Mutating a minibinder against a Schleiferiaceae phospholipase

A serine set in a Gly-Phe-Ser-Gln-Gly motif, a pattern typical of serine hydrolases, marked the binding site on this Schleiferiaceae phospholipase. All structures and effects on binding described here came from computation, not experiment.

Target sequence: MIEHKTGLIYQYRKPSLKTARGAIFMVHGYGSHELDLFSFADELPGDVHIYSLRAPYRLLWGGYCWYNIDFSADGRVIGQNLEEAHTSKELIHTFIQNTMKDTGLQPGNAILMGFSQGAILGYAVALTYPESLSALVAMSGYINNQLLPESMPYERLKHLEILITHGTEDPIIPFDWAKRSADFLERNNLSHRFYGYHAGHGIDSQSFFEIKKFVSQKISSF

Starting binder, 63 residues: MVVEDSERSRRVLDYVARKRGVNIDLYTPRVYFNDGDDDDDIPGAAVALYDDDGEQVAMIYLI

The two are predicted to dock like this:
Amino acid sequence: MIEHKTGLIYQYRKPSLKTARGAIFMVHGYGSHELDLFSFADELPGDVHIYSLRAPYRLLWGGYCWYNIDFSADGRVIGQNLEEAHTSKELIHTFIQNTMKDTGLQPGNAILMGFSQGAILGYAVALTYPESLSALVAMSGYINNQLLPESMPYERLKHLEILITHGTEDPIIPFDWAKRSADFLERNNLSHRFYGYHAGHGIDSQSFFEIKKFVSQKISSF
Amino acid sequence: MVVEDSERSRRVLDYVARKRGVNIDLYTPRVYFNDGDDDDDIPGAAVALYDDDGEQVAMIYLI
Repeated sequence: MIEHKTGLIYQYRKPSLKTARGAIFMVHGYGSHELDLFSFADELPGDVHIYSLRAPYRLLWGGYCWYNIDFSADGRVIGQNLEEAHTSKELIHTFIQNTMKDTGLQPGNAILMGFSQGAILGYAVALTYPESLSALVAMSGYINNQLLPESMPYERLKHLEILITHGTEDPIIPFDWAKRSADFLERNNLSHRFYGYHAGHGIDSQSFFEIKKFVSQKISSF
Repeated sequence: MVVEDSERSRRVLDYVARKRGVNIDLYTPRVYFNDGDDDDDIPGAAVALYDDDGEQVAMIYLI
């Protein structure tokens, strides 16, 4: 693992080909780490750099988070640390910008793959900074309006392609939250695909096949 | 709070055991859900772990 100039720790897979067409940025979920999504790296196209970011806040029971969650005494999730969420949104964006500049890749030839809390921040980065990404893979997450800019840059977002994947039996983030996110994108004429599958919270072989197809098609266009 | 959905609770416990590296068999677990439908709530789950004396020794949050 490597420390980035943003201070974020990350894991890296170099391209297997001489020329890289772009980069993939992996953003893990609450209580996880940079090696989780990175376990898929060898099955993704070889003509890209892959960066898997570690969240900045360490949890008591192990793993890391992008922002802490407030809980009631009865275990209800009653809030989220929005200051930390905005900080992490900016750290992820800065990481992407600096990395694309330092590698000499065409700005915007970047894909963000976010899972759970990482998907929530993936939406926030993609929808706030239109030139940062060409595609978002939002896995088992949702759009949090509190992390979006007050004035949405819809005209500058027309190039962005979004793949939404979500287990229909997700016991942690109910499937309806992914449907609401798709409805938001539809209402605002933002390009997206929606893939629901019979599973819980996570990535299975069916969803990964769709993710790999989407990512490969997008990289081909870089 | 009473655990009302044994299938849903089982899926959460399987997730915690697999992804968070917790040996659930050492404890008595209790699973809590929030679907995010109440005022200012967000969706998520939590697992409380109790020892043999009935003391809560951990609360593991999921989102």

The binder met the target through its first helix, three strands and a loop rich in aspartate, with its C-terminal Ile63 reaching that serine, the target's Ser116. Each variant was built on the best design so far and compared with it.

The binder was modified through Val12Met + Arg20Ser + Asp41Trp, and its predicted affinity fell sharply. No reliable binding mode emerged. Val12 had rested on the target's Pro171, Arg20 had lain against its Gly31, and Asp41 had formed a salt bridge with its Arg76. Tryptophan cannot keep that charge pairing and serine has little reach, but the individual costs were not separable.

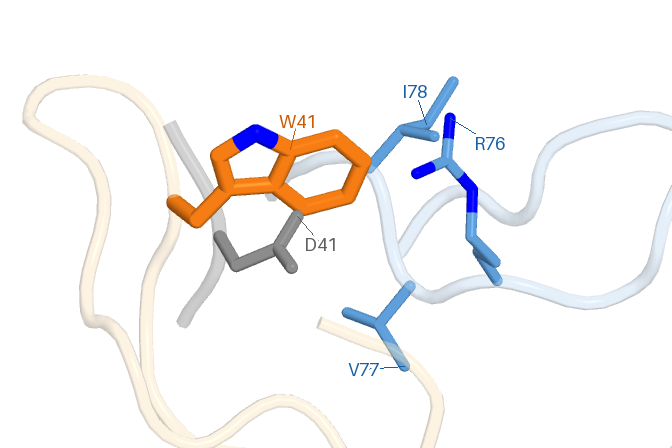
Asp41Trp near target Arg76, Val77 and Ile78, with the old side chain gray, the new one orange and target residues blue. Dashes in these pictures mark polar contacts in a single prediction; the discussion ignores those that don't recur across predictions.

Compared with the starting design, the binder carrying Arg8Lys + Val57Met + Leu62Glu showed a large loss of predicted affinity. Its position on the target was uncertain. Helical Arg8 had lain against target Pro171 and hydrogen-bonded to its backbone, while Val57 only grazed target Trp61. Leu62, in the third strand, had touched target Ile172, where a charged glutamate may have been costly to bury.

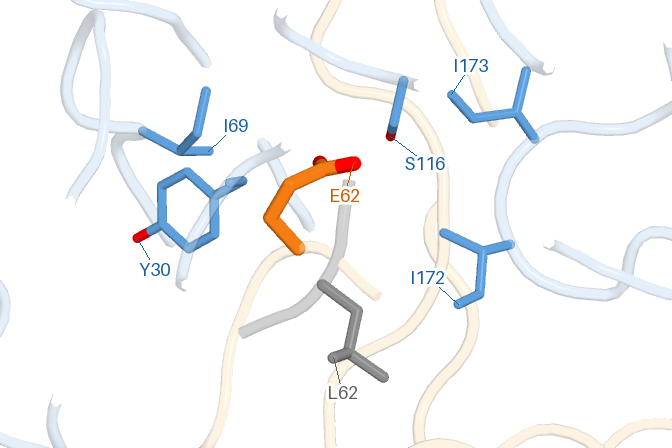
Leu62Glu, overlaid on the earlier pose, near target Tyr30, Ser116 and Ile172.

With Arg8Ile + Asp37Trp, binding was expected to decrease greatly. The complex could not be modelled with confidence. Isoleucine cannot give Arg8's side-chain hydrogen bond to target Pro171, and tryptophan cannot replace the salt bridge from the loop's Asp37 to target Arg180. Either loss could have mattered.

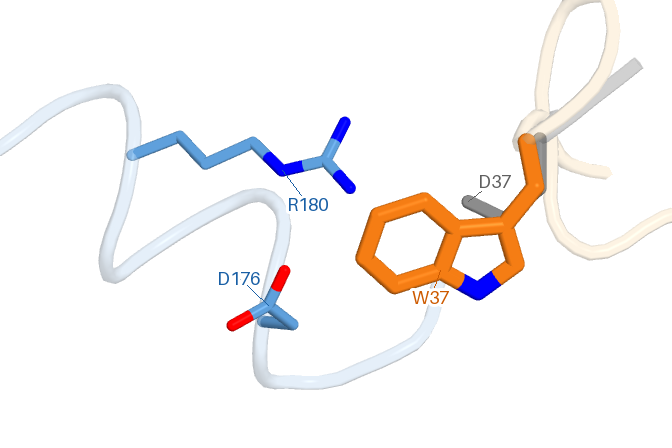
Asp37Trp near target Asp176 and Arg180.

Under Arg8Leu + Pro43Lys, the modelled interface became much weaker. No dependable pose was found. Besides removing the arginine beside target Pro171, this variant replaced a loop proline nestled among target Tyr142, Ile173 and Trp177. A flexible, charged lysine seemed a poor match for that hydrophobic pocket.

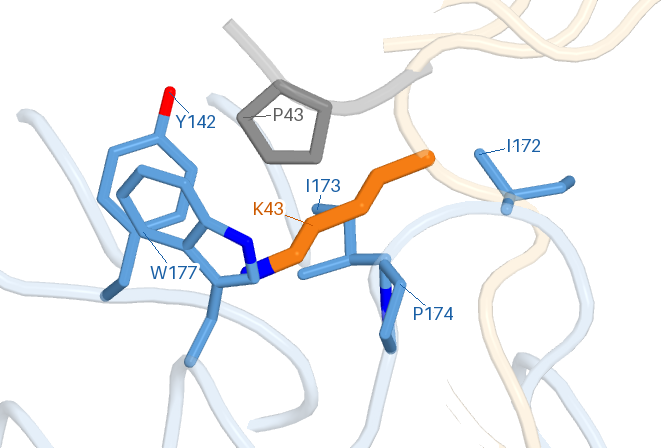
Pro43Lys, overlaid on the earlier pose, near target Tyr142, Ile173 and Trp177.

The mutations Tyr32His + Ala45Ser + Ile60Leu lowered predicted affinity steeply. The binder's placement became unreliable. Tyr32, in the first strand, had covered target Asp74 and Gly75, whereas Ala45 and Ile60 had only brushed target Ile172 and Trp61, respectively. These modest contacts did not explain so large an effect.

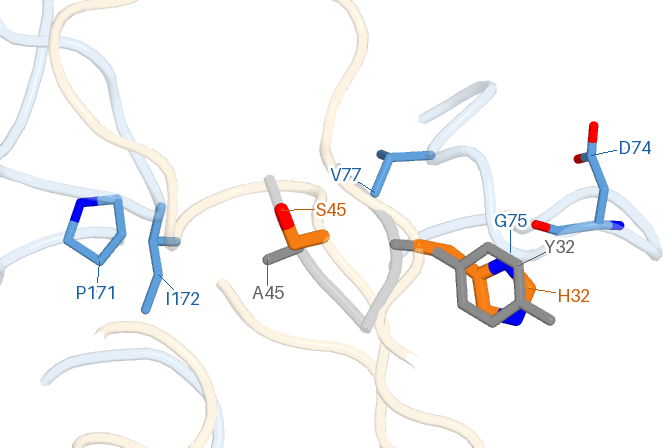
Tyr32His and Ala45Ser, overlaid on the earlier pose, near target Asp74, Gly75 and Ile172.

Against the starting design, the binder with Gly44Pro + Leu62Met showed a large drop in computed affinity. It had no well-defined binding mode. Gly44, in the second strand, had shared a backbone hydrogen bond with target Ile172, which Leu62 also touched. Proline lacks an amide hydrogen and restricts the backbone, so it may have distorted this strand.

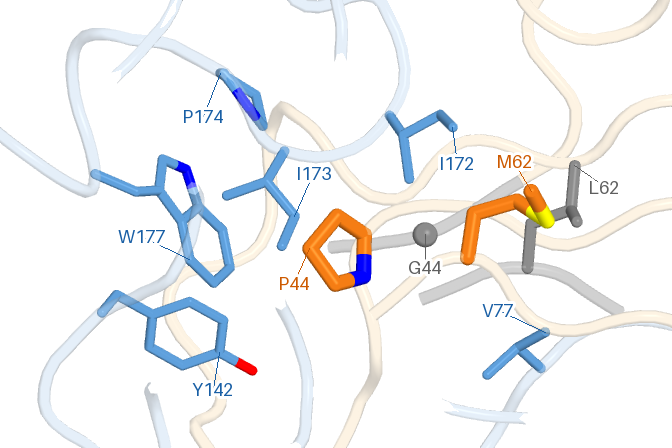
Gly44Pro and Leu62Met near target Val77, Ile172 and Ile173.

Once Tyr32Trp + Ile42Leu + Pro43Met was introduced, binding was expected to decrease greatly. The pose was again uncertain. Tyr32 had met target Asp74 and Gly75, and Ile42 had met target Val77 and Gln80. Methionine kept position 43 hydrophobic, hinting that the pocket by target Trp177 suited proline's compact ring specifically, though the other mutations clouded this inference.

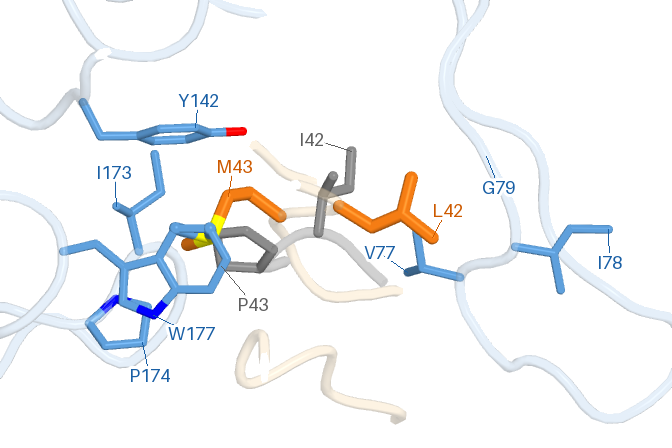
Pro43Met and Ile42Leu near target Val77, Tyr142 and Trp177.

Under Arg20Phe + Ile63Leu, the predicted interface became weaker. Phe20 lay against target Gly31, as the arginine had. Leu63 kept the contacts with target Tyr30 and Ile69 and the backbone hydrogen bond to target Ser116, and also reached target Tyr67 and Gln117. These contacts offered no clear reason for the decline.

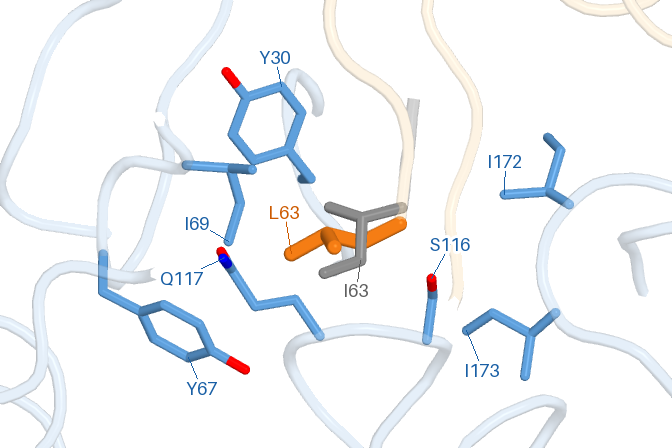
Ile63Leu near target Tyr30, Tyr67, Ile69, Ser116 and Gln117.

The binder was altered through Val12Pro + Asp38Glu + Ala58Leu, and its predicted affinity fell sharply. No trustworthy complex resulted. Proline probably disrupted the helix where Val12 had faced target Pro171. Glutamate lengthened the side chain that had paired with target Arg76, and leucine added bulk where Ala58 had sat against target Trp61.

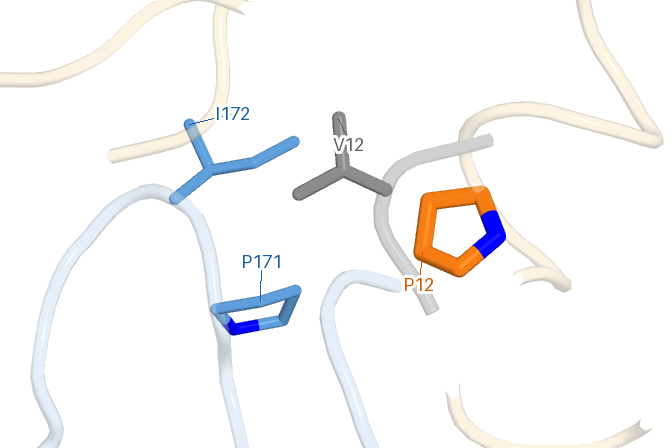
Val12Pro, overlaid on the earlier pose, near target Pro171 and Ile172.

Relative to the starting design, the binder carrying Ile42Glu + Ala58Ile + Ile63Asn showed a large loss of predicted affinity. Its orientation was left in doubt. Polar side chains replaced the isoleucines at position 42, by target Val77 and Gln80, and position 63, by target Tyr30 and Ile69, plausibly sacrificing hydrophobic contact. Position 58 again grew beside target Trp61.

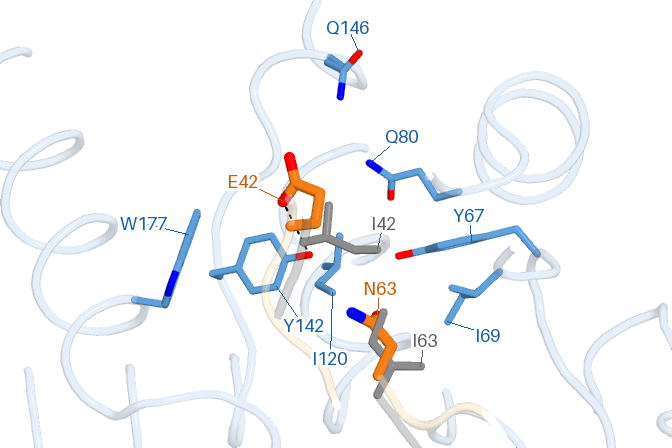
Ile63Asn and Ile42Glu near target Tyr67, Ile69 and Gln80.

With Gly44Phe + Tyr50Phe, binding was expected to increase. Position 44 gave up its backbone hydrogen bond to target Ile172 and set an aromatic ring against target Phe71. Binder Ile42 gained contact with target Ile69, and Pro43 with target Pro174, while Tyr32 lost its contacts and Asp41 its salt bridge. Position 50 had no lasting target contact in either form, so new hydrophobic packing around Phe44 was the likelier cause, although it was not tested alone. Both mutations were carried forward in the new best design so far.

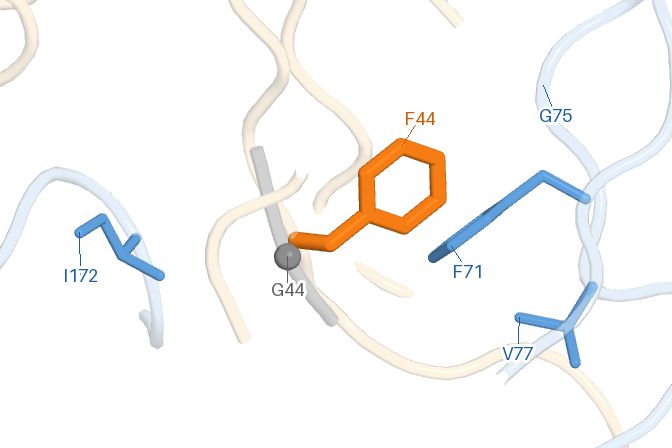
Gly44Phe near target Phe71, Val77 and Ile172.

Under Met1Ile + Ala45Val, the modelled interface became much weaker. The binder could not be placed reliably. N-terminal Met1 had touched target Gly75, and Ala45 had skimmed target Pro171 and Ile172. Since a variant with serine at position 45 had also fared badly, space there may have been tight, but neither mutation was isolated.

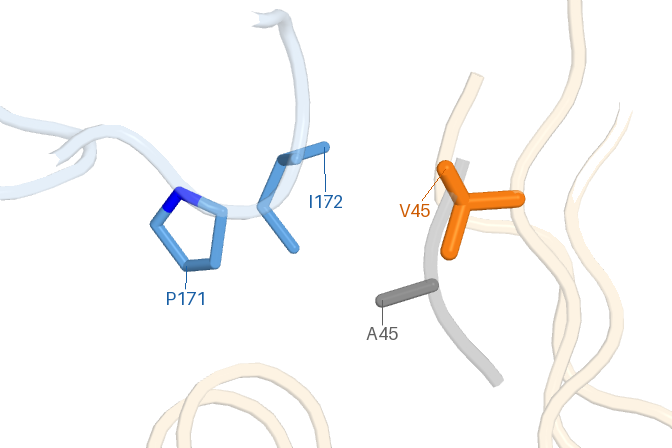
Ala45Val near target Pro171 and Ile172.

The mutations Met1Arg + Val22Phe + Val57Leu left predicted affinity about steady. Position 1 lost touch with target Gly75, position 57 lost its faint contact with target Trp61, and loop position 22 still had no consistent partner. Binder Arg20 also left target Gly31. These contacts appeared dispensable, and the mutations were not kept.

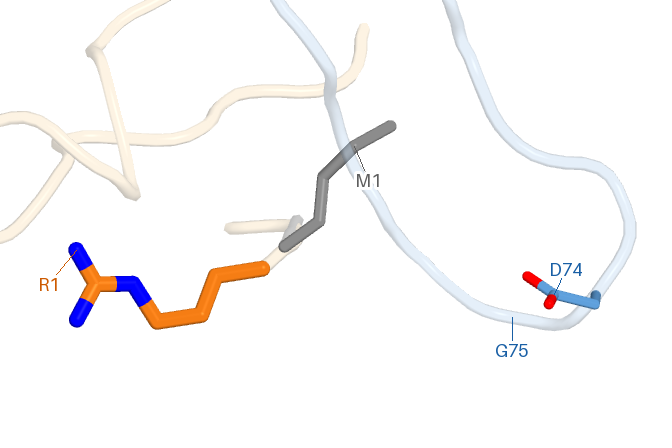
Met1Arg near target Asp74 and Gly75.

Compared with the best design so far, the binder carrying Arg8Met + Arg11Asn + Phe44Met showed a large loss of computed affinity. Met8 still touched target Pro171 but lacked the hydrogen bond. Asn11 only grazed that proline, whereas Arg11 had lain against both it and target Glu169. Met44 traded target Phe71 for Val77 and regained the backbone bond to target Ile172, while binder Asp35 lost target Pro174. The restored bond apparently could not offset the other changes.

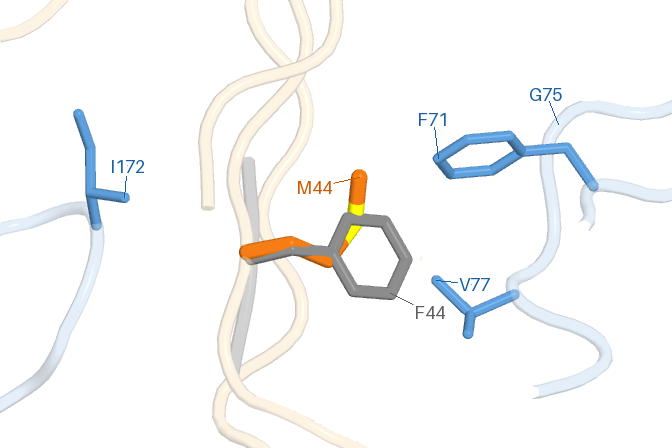
Phe44Met near target Phe71, Val77 and Ile172.

Given Arg11Glu + Val22Ala + Tyr27Lys, binding was expected to decrease. Loop positions 22 and 27 had no persistent target contact before or after. Glu11 made only glancing contact with target Glu169 and Pro171, so shortening this side chain and placing a negative charge near another was the most plausible cause.

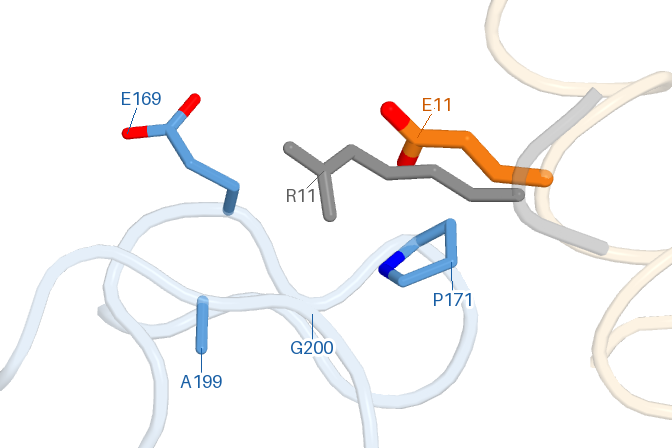
Arg11Glu near target Glu169 and Pro171.

Under Phe44Arg + Tyr61Leu, the predicted interface became much weaker. No convincing pose remained. Both original rings had pressed against target Phe71, and a charged arginine at position 44 probably suited that nonpolar surface poorly. The contribution of Leu61 was unclear.

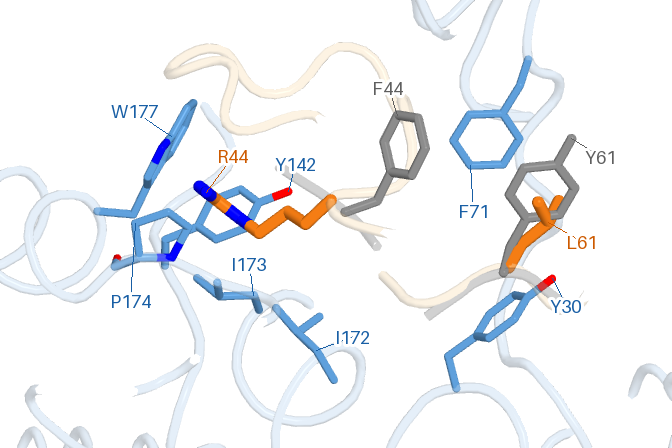
Phe44Arg and Tyr61Leu, overlaid on the earlier pose, near target Tyr30, Phe71 and Ile172.

The binder was modified through Ile42Pro + Tyr61Ile + Leu62Gln, and its predicted affinity rose. Pro42 kept target Gln80 but released Ile69 and Val77, while Ile61 touched both target Ile69 and Phe71. Gln62 stayed against target Ile172 and added a hydrogen bond to the backbone of target Tyr30. Its neutral amide can donate such a bond, unlike leucine, methionine or charged glutamate, and proline may have stiffened the loop. Elsewhere, binder Arg20 reached target Leu59 and hydrogen-bonded to the backbone of target Gly62, and binder Asp39 met target Asn144. The gain belonged to the three mutations together, and all were carried forward.

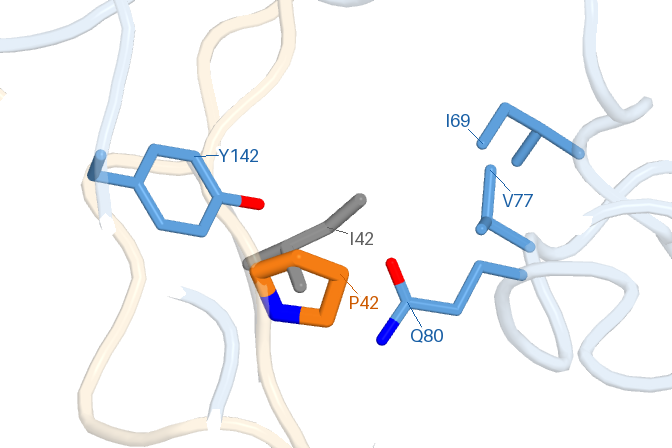
Ile42Pro near target Ile69, Val77 and Gln80.

Against this new best design so far, the binder with Asn23Asp + Met59Lys + Gln62Leu showed a large loss of predicted affinity. Position 23 remained without a steady partner, and Lys59 newly touched target Phe71. Leu62 kept target Ile172 but lost the bond to target Tyr30. Binder Arg20 and Ile63 bonded to that tyrosine's backbone instead, and Ile63 reached target Ile120, but Arg20 left target Leu59 and Gly62, and Pro43 left target Ile173. This supported a role for Gln62, though a lysine beside an aromatic patch could also have contributed.

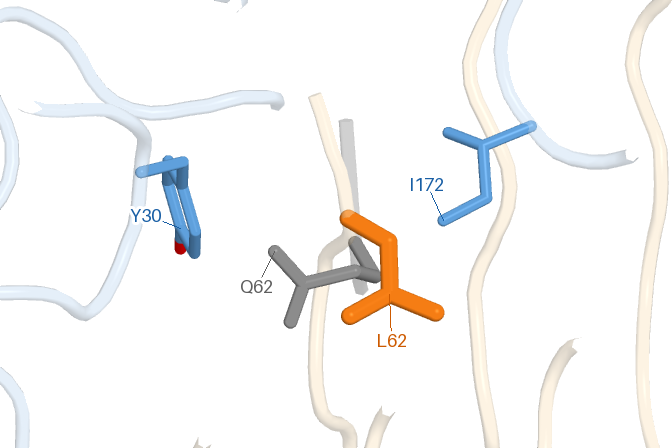
Gln62Leu near target Tyr30 and Ile172.

The best design overall carried Ile42Pro + Gly44Phe + Tyr50Phe + Tyr61Ile + Leu62Gln. It was predicted to bind far better than the start, with a confidently modelled interface. In that model Phe44 lay against target Val77 rather than Phe71, so its exact partner was unsettled, and binder Asp39 and Asp40 hydrogen-bonded to target Asn145 and Gln146, respectively.

Final sequence: MVVEDSERSRRVLDYVARKRGVNIDLYTPRVYFNDGDDDDDPPFAAVALFDDDGEQVAMIIQI

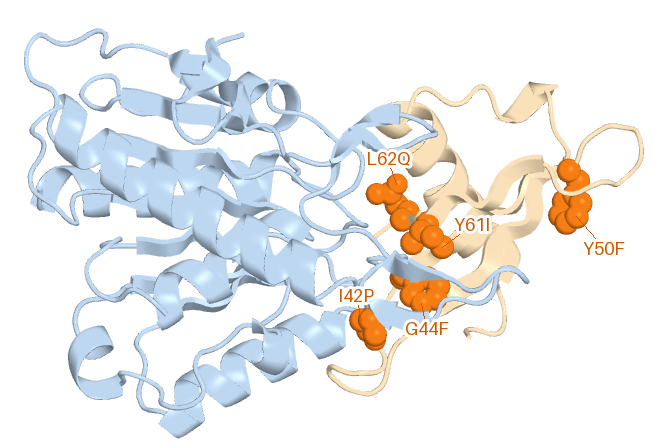
The final complex, with the target pale blue, the binder pale orange and side chains that differ from the start as orange spheres.

The predictions favored a binder that surrounded the target's Pro171 and Ile172, using arginines at positions 8 and 11, Val12 and Tyr15 from the helix, and a neutral glutamine at 62 that also bonded to the target's Tyr30 backbone. They favored Pro43 in the pocket of target Tyr142, Ile173 and Trp177, with proline at 42 beside it. Along the target's Ile69, Phe71 and Val77 they favored hydrophobic side chains, namely phenylalanine at 44 and isoleucines at 61 and 63, with the backbone of Ile63 bonded to target Ser116. Small alanines at 45 and 58 and the loop aspartates facing the target's polar rim were also retained. They disfavored variants that removed Arg8, put an acid near target Glu169, placed charges on the hydrophobic patches, or introduced proline at 12 or 44. Because every variant combined mutations, these preferences remained inferences about individual positions.